# Designing a nanobody against D,D-heptose 1,7-bisphosphate phosphatase

The target is D,D-heptose 1,7-bisphosphate phosphatase: MKQKAIFLDRDGTLNIDHGYVHQIDDFEFIEGVIPTLRKLKQMGYLLVLVTNQSGIARGYFTEDQFLQLTEWFDWSLAEQGIDFDGLYYCPHHPDGIGEYKEDCDCRKPKAGMFIQAINDLNIDPTKSIMVGDKLEDLLAAENAGVKTKILVKTGKPVTDEGIKKADFVLDSLVDLPKML

The starting nanobody, our first template, numbered sequentially along its chain: QVQLQESGGGLVQAGGSLRLSCAASGSTFSILISGWYRQAPGKEREFVAGIIRSVITDYADSVKGRFTISRDNAKNTVYLQMNSLKPEDTAVYYCAVKNSPSVLRNRYAEKFLNYWGQGTQVTVSS

The two are predicted to dock like this:
Amino acid sequence: MKQKAIFLDRDGTLNIDHGYVHQIDDFEFIEGVIPTLRKLKQMGYLLVLVTNQSGIARGYFTEDQFLQLTEWFDWSLAEQGIDFDGLYYCPHHPDGIGEYKEDCDCRKPKAGMFIQAINDLNIDPTKSIMVGDKLEDLLAAENAGVKTKILVKTGKPVTDEGIKKADFVLDSLVDLPKML
Amino acid sequence: QVQLQESGGGLVQAGGSLRLSCAASGSTFSILISGWYRQAPGKEREFVAGIIRSVITDYADSVKGRFTISRDNAKNTVYLQMNSLKPEDTAVYYCAVKNSPSVLRNRYAEKFLNYWGQGTQVTVSS
């Protein structure tokens, strides 16, 4: 049986977007997100993180630093009874440095992270949802065949193009369970 | 694509040490997850140790404190240092990798690993 999933952006959706967040002390969950994630799991959704991390490509922090923060993120949620099912990131950028200088297939708005997750976790994209704060989040989801695209106001300012592409616009991820 | 070559297996007395190597060739700069697995005769293949890039390591309970996984990113080579070897460590040891950015949870499940080596025999005599 194929699974249904909530695909989630990180910065501006799960945590406050302080810019290039890569340290535990700078990571702050948006109010109400943790109990919301628990409720989404209880409703039978897989939770899947899909995040562009161009700070790695730009040399602002290392991939190892990002991975250590992400390990903390995973354990922090697990301590509160929330098991994320997949954590996907893109460390590349066309203007990046060294091994990270790449116009890859994984960087949103391309669908690479979504396609990988769909295959890895046996996800039905037609029963699945993407929640993000930017147009590129919605485009990536659309390119992967994800049925429902949701824009939240907790990150970057919403744009007219983003609103037009979104199936729903919410003040916060916290409002998502009410409509399921 | 990615080709993996294990080396370093052999016959060793109980209490001894071996160091296994897994050299990756091909388009390898994106290898994120590397792991060692083993299969004893008549048993299912099991996870031994895993590493994400060069810093996050995981071990099966049966090898914790005795085995150390490490990775040389410049050489695209993963190592398994096996100390205090026991007869029950006797198995064919396989190297496996995932060559794409992804997934930290359940990351060592065999279905998520795209490339496998041919295996190297480790025999621990009493």

Every structure and binding outcome here comes from computation, not from experiment.

## CDR2 and CDR3 at the target's acidic residues

What happens when the nanobody changes from I to F at position 52 and from R to H at position 105?

The mutant is predicted to bind worse, so the template stays. In the template, I52 rests against target L67, and R105 forms salt bridges with target D74 and D83. The mutant cannot be placed reliably on the target, leaving its contacts unknown. Histidine is shorter than arginine and mostly neutral, so it may fail to pair with those acids, but the bulkier phenylalanine could also be responsible.

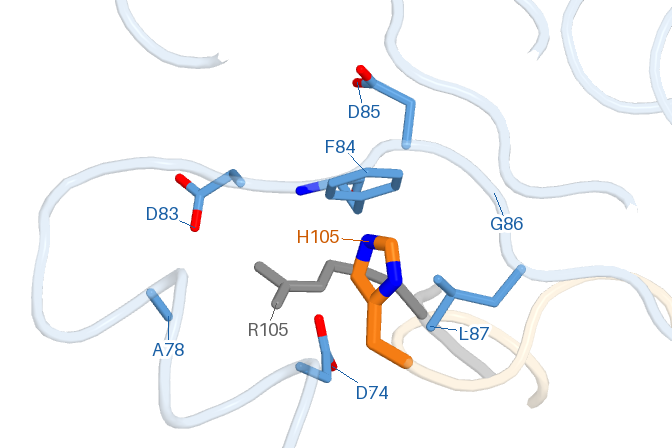
R to H at position 105, with the mutant overlaid on the template's pose near target D74 and D83 (old side chain gray, new one orange, target residues blue). Throughout, dashed lines are the polar contacts of just the one model drawn; the text counts only contacts that most of the models share.

Does K to R at position 111 make a difference?

Predicted binding is about the same, and the template keeps K111. Neither side chain holds a lasting contact with the target, so exchanging one positive residue for another here probably has little to act on.

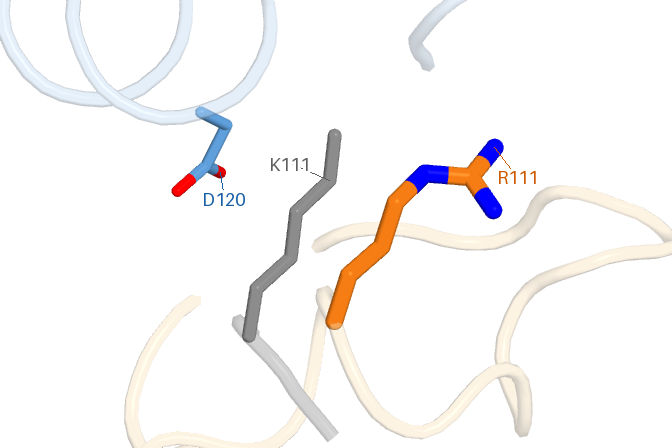
K to R at position 111, shown with target D120.

How does the nanobody fare with P to T at position 101 and R to Y at position 107?

This pair is predicted to weaken binding and is dropped. The template's P101 only grazes target Y88, Y89 and C106, whereas its R107 forms a salt bridge with target E71. The mutant has no dependable modelled position. Tyrosine cannot replace the positive charge, and removing proline may loosen the loop, so either change could contribute.

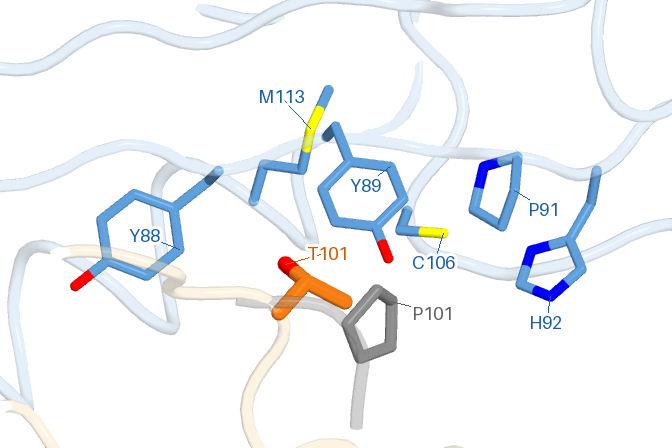
P to T at position 101, near target Y88, Y89 and C106.

What about R to N at position 53 together with R to T at position 105?

Binding is predicted to weaken, and neither change is kept. The template's R53 lies against target E63 and L67 and pairs with the charges of E63 and E99, while its R105 pairs with target D74 and D83. Where the mutant sits is uncertain. Replacing long, positive side chains with short, neutral ones plausibly costs attraction to both acidic patches.

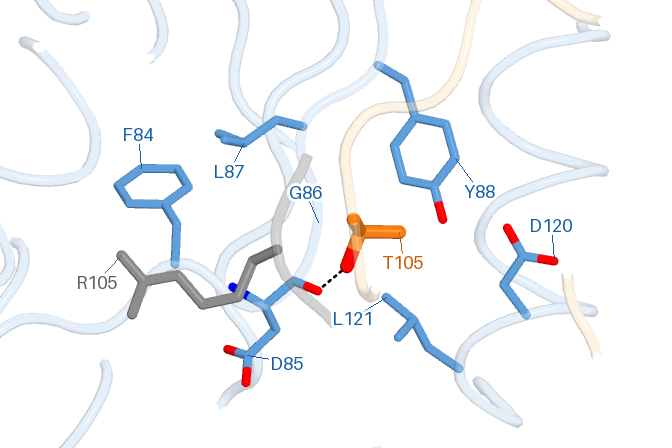
R to T at position 105, with target D85, L87 and Y88.

## CDR1 and CDR2 near target E63 and D64

What follows from L to I at position 32 and S to G at position 54?

The changes leave predicted binding roughly level, so the template stands. Nanobody L32 rests on target Y89, while I32 only brushes Y89 and E63. Glycine at 54 gives up the serine's hydrogen bond to target D64. Neither contact seems essential in this template, although the effects of the two changes could offset each other.

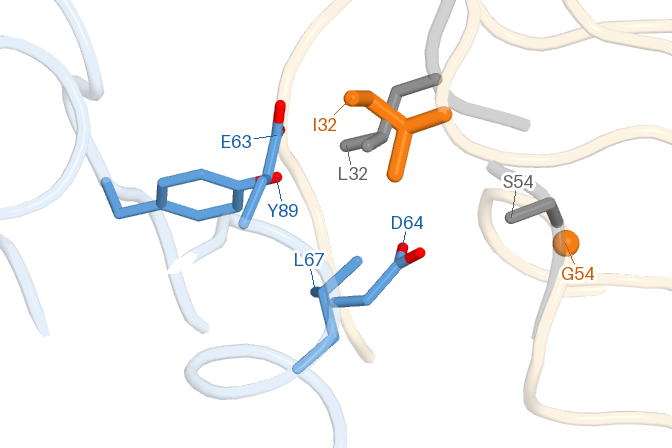
L to I at position 32 and S to G at position 54, near target E63, D64 and Y89.

## The target strand around Y88 and its flanks

What do P to H at position 101 and R to K at position 105 do?

Together they are predicted to strengthen binding greatly, and this mutant becomes the template. Where P101 made only glancing contact, H101 lies against target Y89 and P91 and forms a backbone-to-backbone hydrogen bond with Y89. Nanobody K105 lacks the arginine's salt bridge to target D74 but keeps the one to D83. It also settles against target D85, and their backbones form a hydrogen bond.

Elsewhere, nanobody F29 gains contact with target Y100, nanobody L104 meets target Y88, and nanobody R53 switches a salt bridge from target E99 to D64. The backbone bonds suggest that CDR3 now lines up along the target's strand, much as neighboring strands do in a sheet. Neither change can take the credit alone.

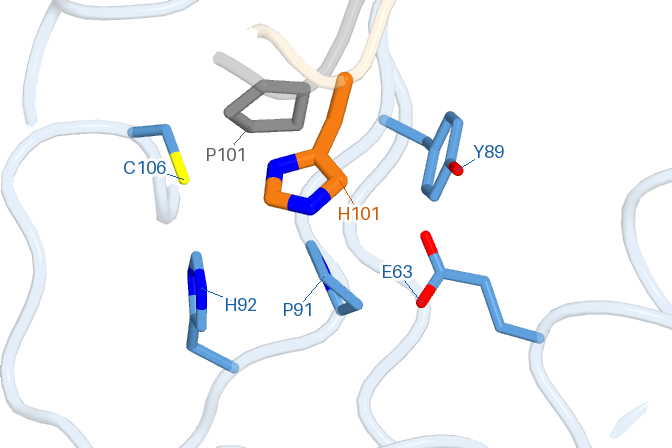
P to H at position 101, near target E63, Y89 and P91.

How does this template respond to I to L at position 52 and F to S at position 112?

The mutant is predicted to bind worse and is set aside. Leucine at 52 touches target L67 just as isoleucine does, but the small serine at 112 loses the phenylalanine's packing against target D120. Nanobody F29 also leaves target E99 and Y100, and the salt bridge from nanobody R53 returns from target D64 to E99. Lost packing is a likely cause, though neither change is tested separately.

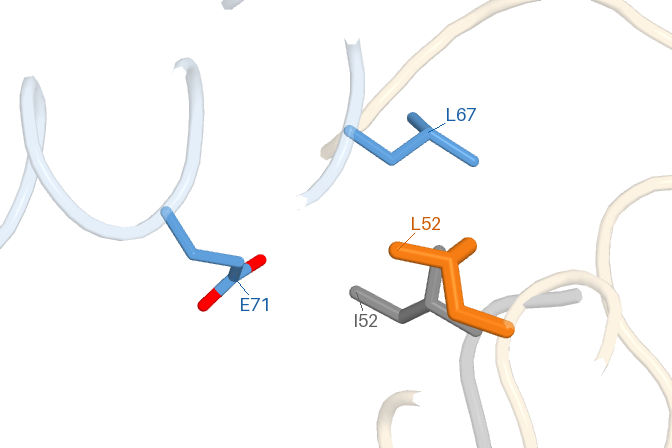
I to L at position 52, beside target L67 and E71.

What is the effect of S to F at position 102?

It is predicted to weaken binding, so S102 stays. Both residues sit against target Y88, but the surrounding contacts shift. Nanobody R53 trades target D64 for E99 and Y100, and nanobody S100 gains packing against target Q116. Meanwhile nanobody F29 and L104 lose their hold on target Y100 and Y88, respectively. The large ring probably fits beside the strand only by displacing its neighbors.

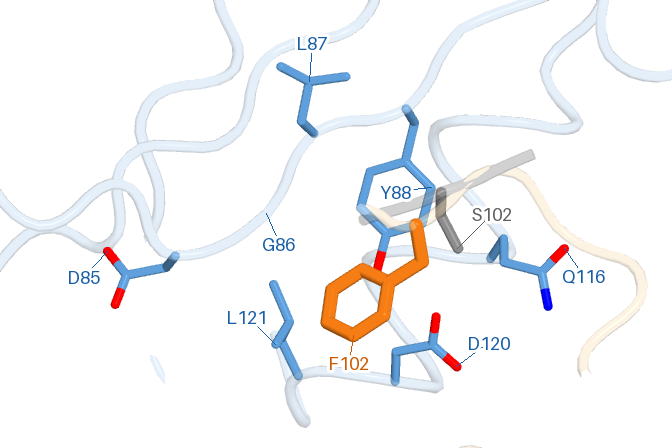
S to F at position 102, with target Y88, Q116 and D120.

Does K to R at position 98 matter?

The mutant is predicted to bind far better and becomes the template. Both lysine and arginine form a salt bridge with target D120. Further along the loop, nanobody K105 gains a salt bridge to target D85, though it also approaches the like charge of target K41. Arginine's longer reach and broad, flat charged group may hold D120 in a geometry that seats the whole loop better. The same swap had little effect at position 111, which lacks a steady partner.

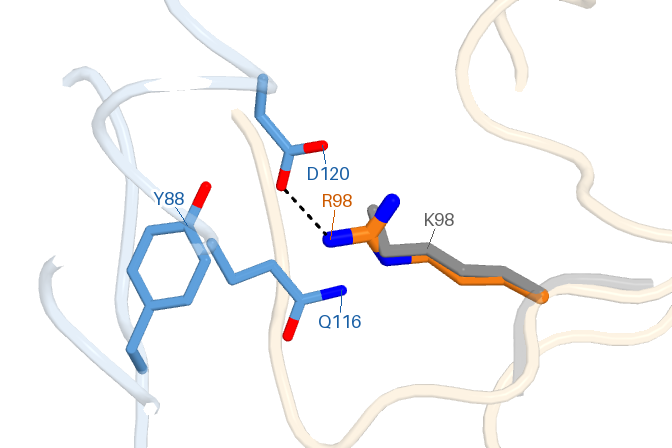
K to R at position 98, with target Y88, Q116 and D120.

What comes of V to I at position 55 and L to Y at position 104?

Binding is predicted to weaken sharply, and both changes are discarded. Nanobody I55 keeps the valine's contact with target D64 and adds Q68. At 104, leucine nestles against target Y88 and D120, whereas tyrosine only skims these residues, D85 and G86. Nanobody L32 loses its packing on target Y89, and nanobody H101 loses a hydrogen bond to target E63, although K105 does move away from target K41. The tyrosine may be too bulky for the loop's position, but the change at 55 cannot be excluded.

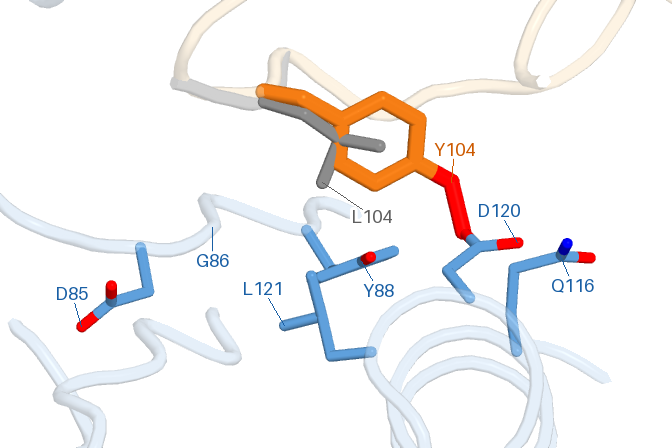
L to Y at position 104, near target D85, G86, Y88 and D120.

And L to P at position 104?

This change is predicted to strengthen binding and enters the template. Proline gives up the leucine's packing and only lightly touches target D85, G86, Y88 and L121, while nanobody S100 loses a hydrogen bond to target Q116. The contacts therefore do not explain the gain. One possibility is that proline, compact and restrictive of backbone motion, holds CDR3 in a shape that suits the strand.

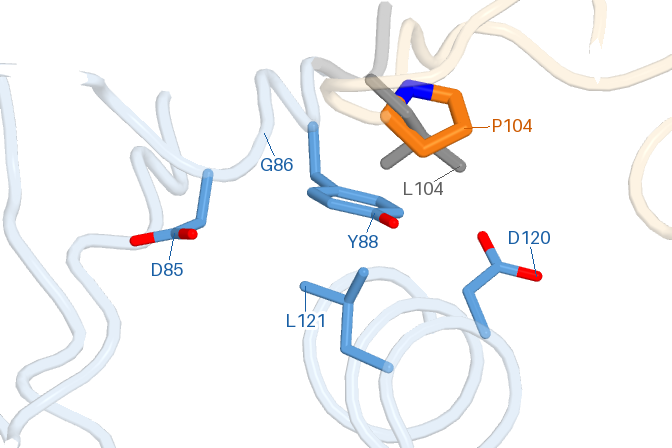
L to P at position 104, near target D85, G86, Y88 and L121.

## CDR1 and CDR3 around target Y89

How do L to V at position 32 and V to I at position 103 play out?

The mutant is predicted to bind better and takes over as the template. Nanobody L32 presses against target L67 and Y89, whereas V32 just reaches them and E63. Nanobody I103 keeps the backbone hydrogen bond with target L87 but not the valine's packing there, and nanobody S54 gains a hydrogen bond to target D64. Since direct packing decreases, the benefit may come from how the loops settle, and it cannot be assigned to either change.

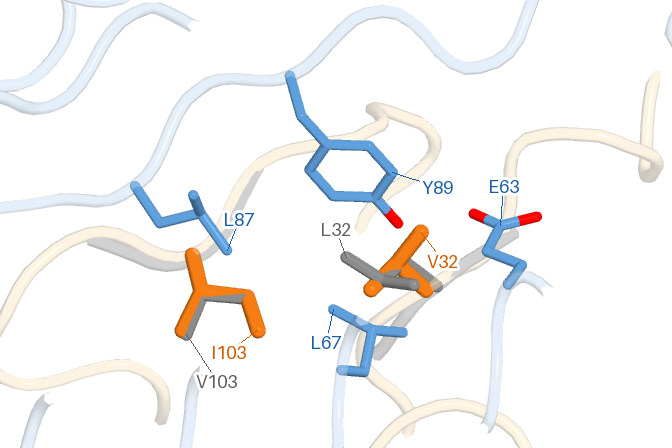
L to V at position 32 and V to I at position 103, with target L67, L87 and Y89.

What does V to Y at position 32 do?

It is predicted to weaken binding greatly, so V32 remains. The tyrosine lies against target Y89 and forms a hydrogen bond with it. However, nanobody S54 loses its hydrogen bond to target D64, and nanobody R107 loses its salt bridge to target D74. A large ring here seems to gain local contact at the expense of the wider fit.

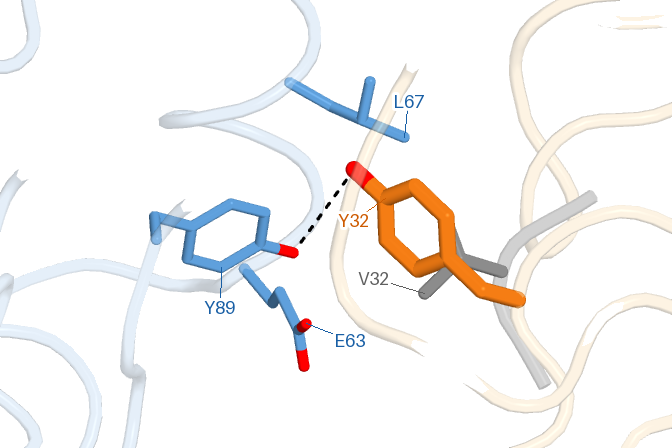
V to Y at position 32, near target E63, L67 and Y89.

## CDR1 at target E99 and Y100, alongside CDR3

What happens with F to Y at position 29 and R to L at position 98?

The mutant is predicted to bind far worse and is not kept. Nanobody F29 touches target E99 and Y100, while Y29 retains only E99. Leucine at 98 loses the salt bridge to target D120 and finds no lasting contact in its place. Given the earlier effect of arginine alone at 98, the missing charge is the likelier cause, though tyrosine may add to the loss.

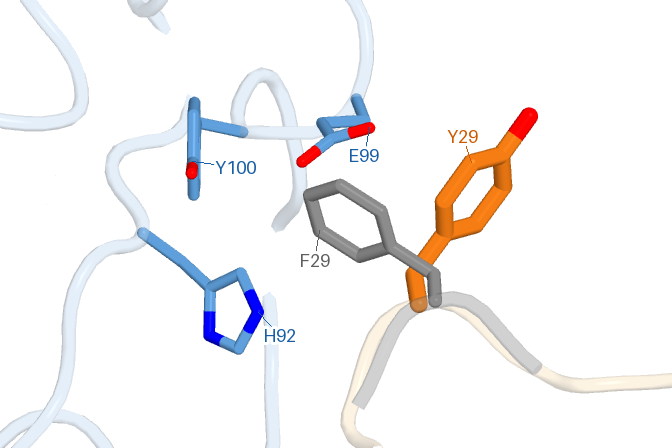
F to Y at position 29, with target H92, E99 and Y100.

What about F to S at position 29 with H to P at position 101?

Predicted binding hardly moves, and the template is unchanged. Nanobody S29 loses the ring's packing and merely grazes target E99. Nanobody P101 lacks the histidine's hydrogen bond to target E63, yet keeps the backbone bond with Y89 and the packing against Y89 and P91. In this template, then, pairing with the strand does not appear to need histidine, and F29 also looks replaceable, unless the two changes compensate for each other.

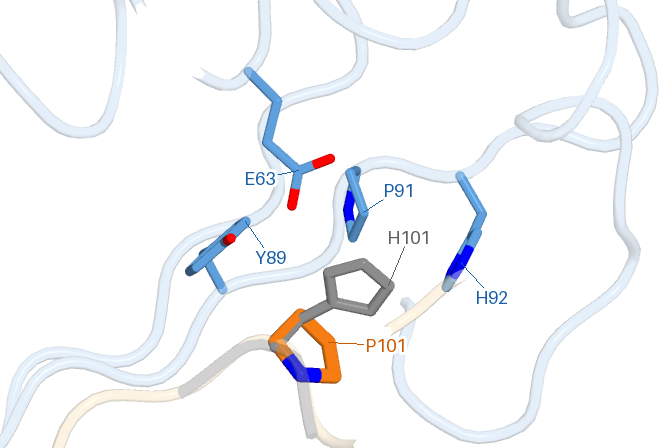
H to P at position 101, near target E63, Y89 and P91.

## The whole interface

The best design is predicted to bind far better than the starting nanobody. It carries L to V at position 32, K to R at 98, P to H at 101, V to I at 103, L to P at 104 and R to K at 105.

Its sequence is: QVQLQESGGGLVQAGGSLRLSCAASGSTFSIVISGWYRQAPGKEREFVAGIIRSVITDYADSVKGRFTISRDNAKNTVYLQMNSLKPEDTAVYYCAVRNSHSIPKNRYAEKFLNYWGQGTQVTVSS

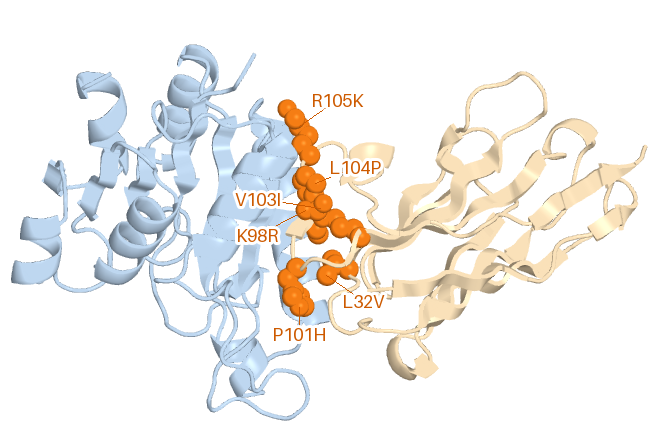
The final complex, with the target pale blue, the nanobody pale orange and the side chains that differ from the start as orange spheres.

What does this target want from a binder?

The predictions favor a CDR3 that runs along the target's strand, with backbone hydrogen bonds from nanobody positions 101, 103 and 105 to target Y89, L87 and D85. Around this core, they favor positive nanobody side chains facing target acids: R98 at D120, K105 at D83 and D85, R107 at E71 and D74, and R53 at E63 and D64. Arginine at 98 and proline at 104 have the clearest support, since each improves predicted binding as a single change. Hydrophobic residues complete the modelled interface, with nanobody I52, V55 and I56 against the target helix from D64 to E71, and nanobody F112 against target D120.

The predictions also favor modest side chains near the strand, such as the nanobody's V32 and S102. They argue against aromatic rings at 32, at 102 and probably at 104, and against removing the positive charges that face the target's acids, although each such removal comes paired with another change.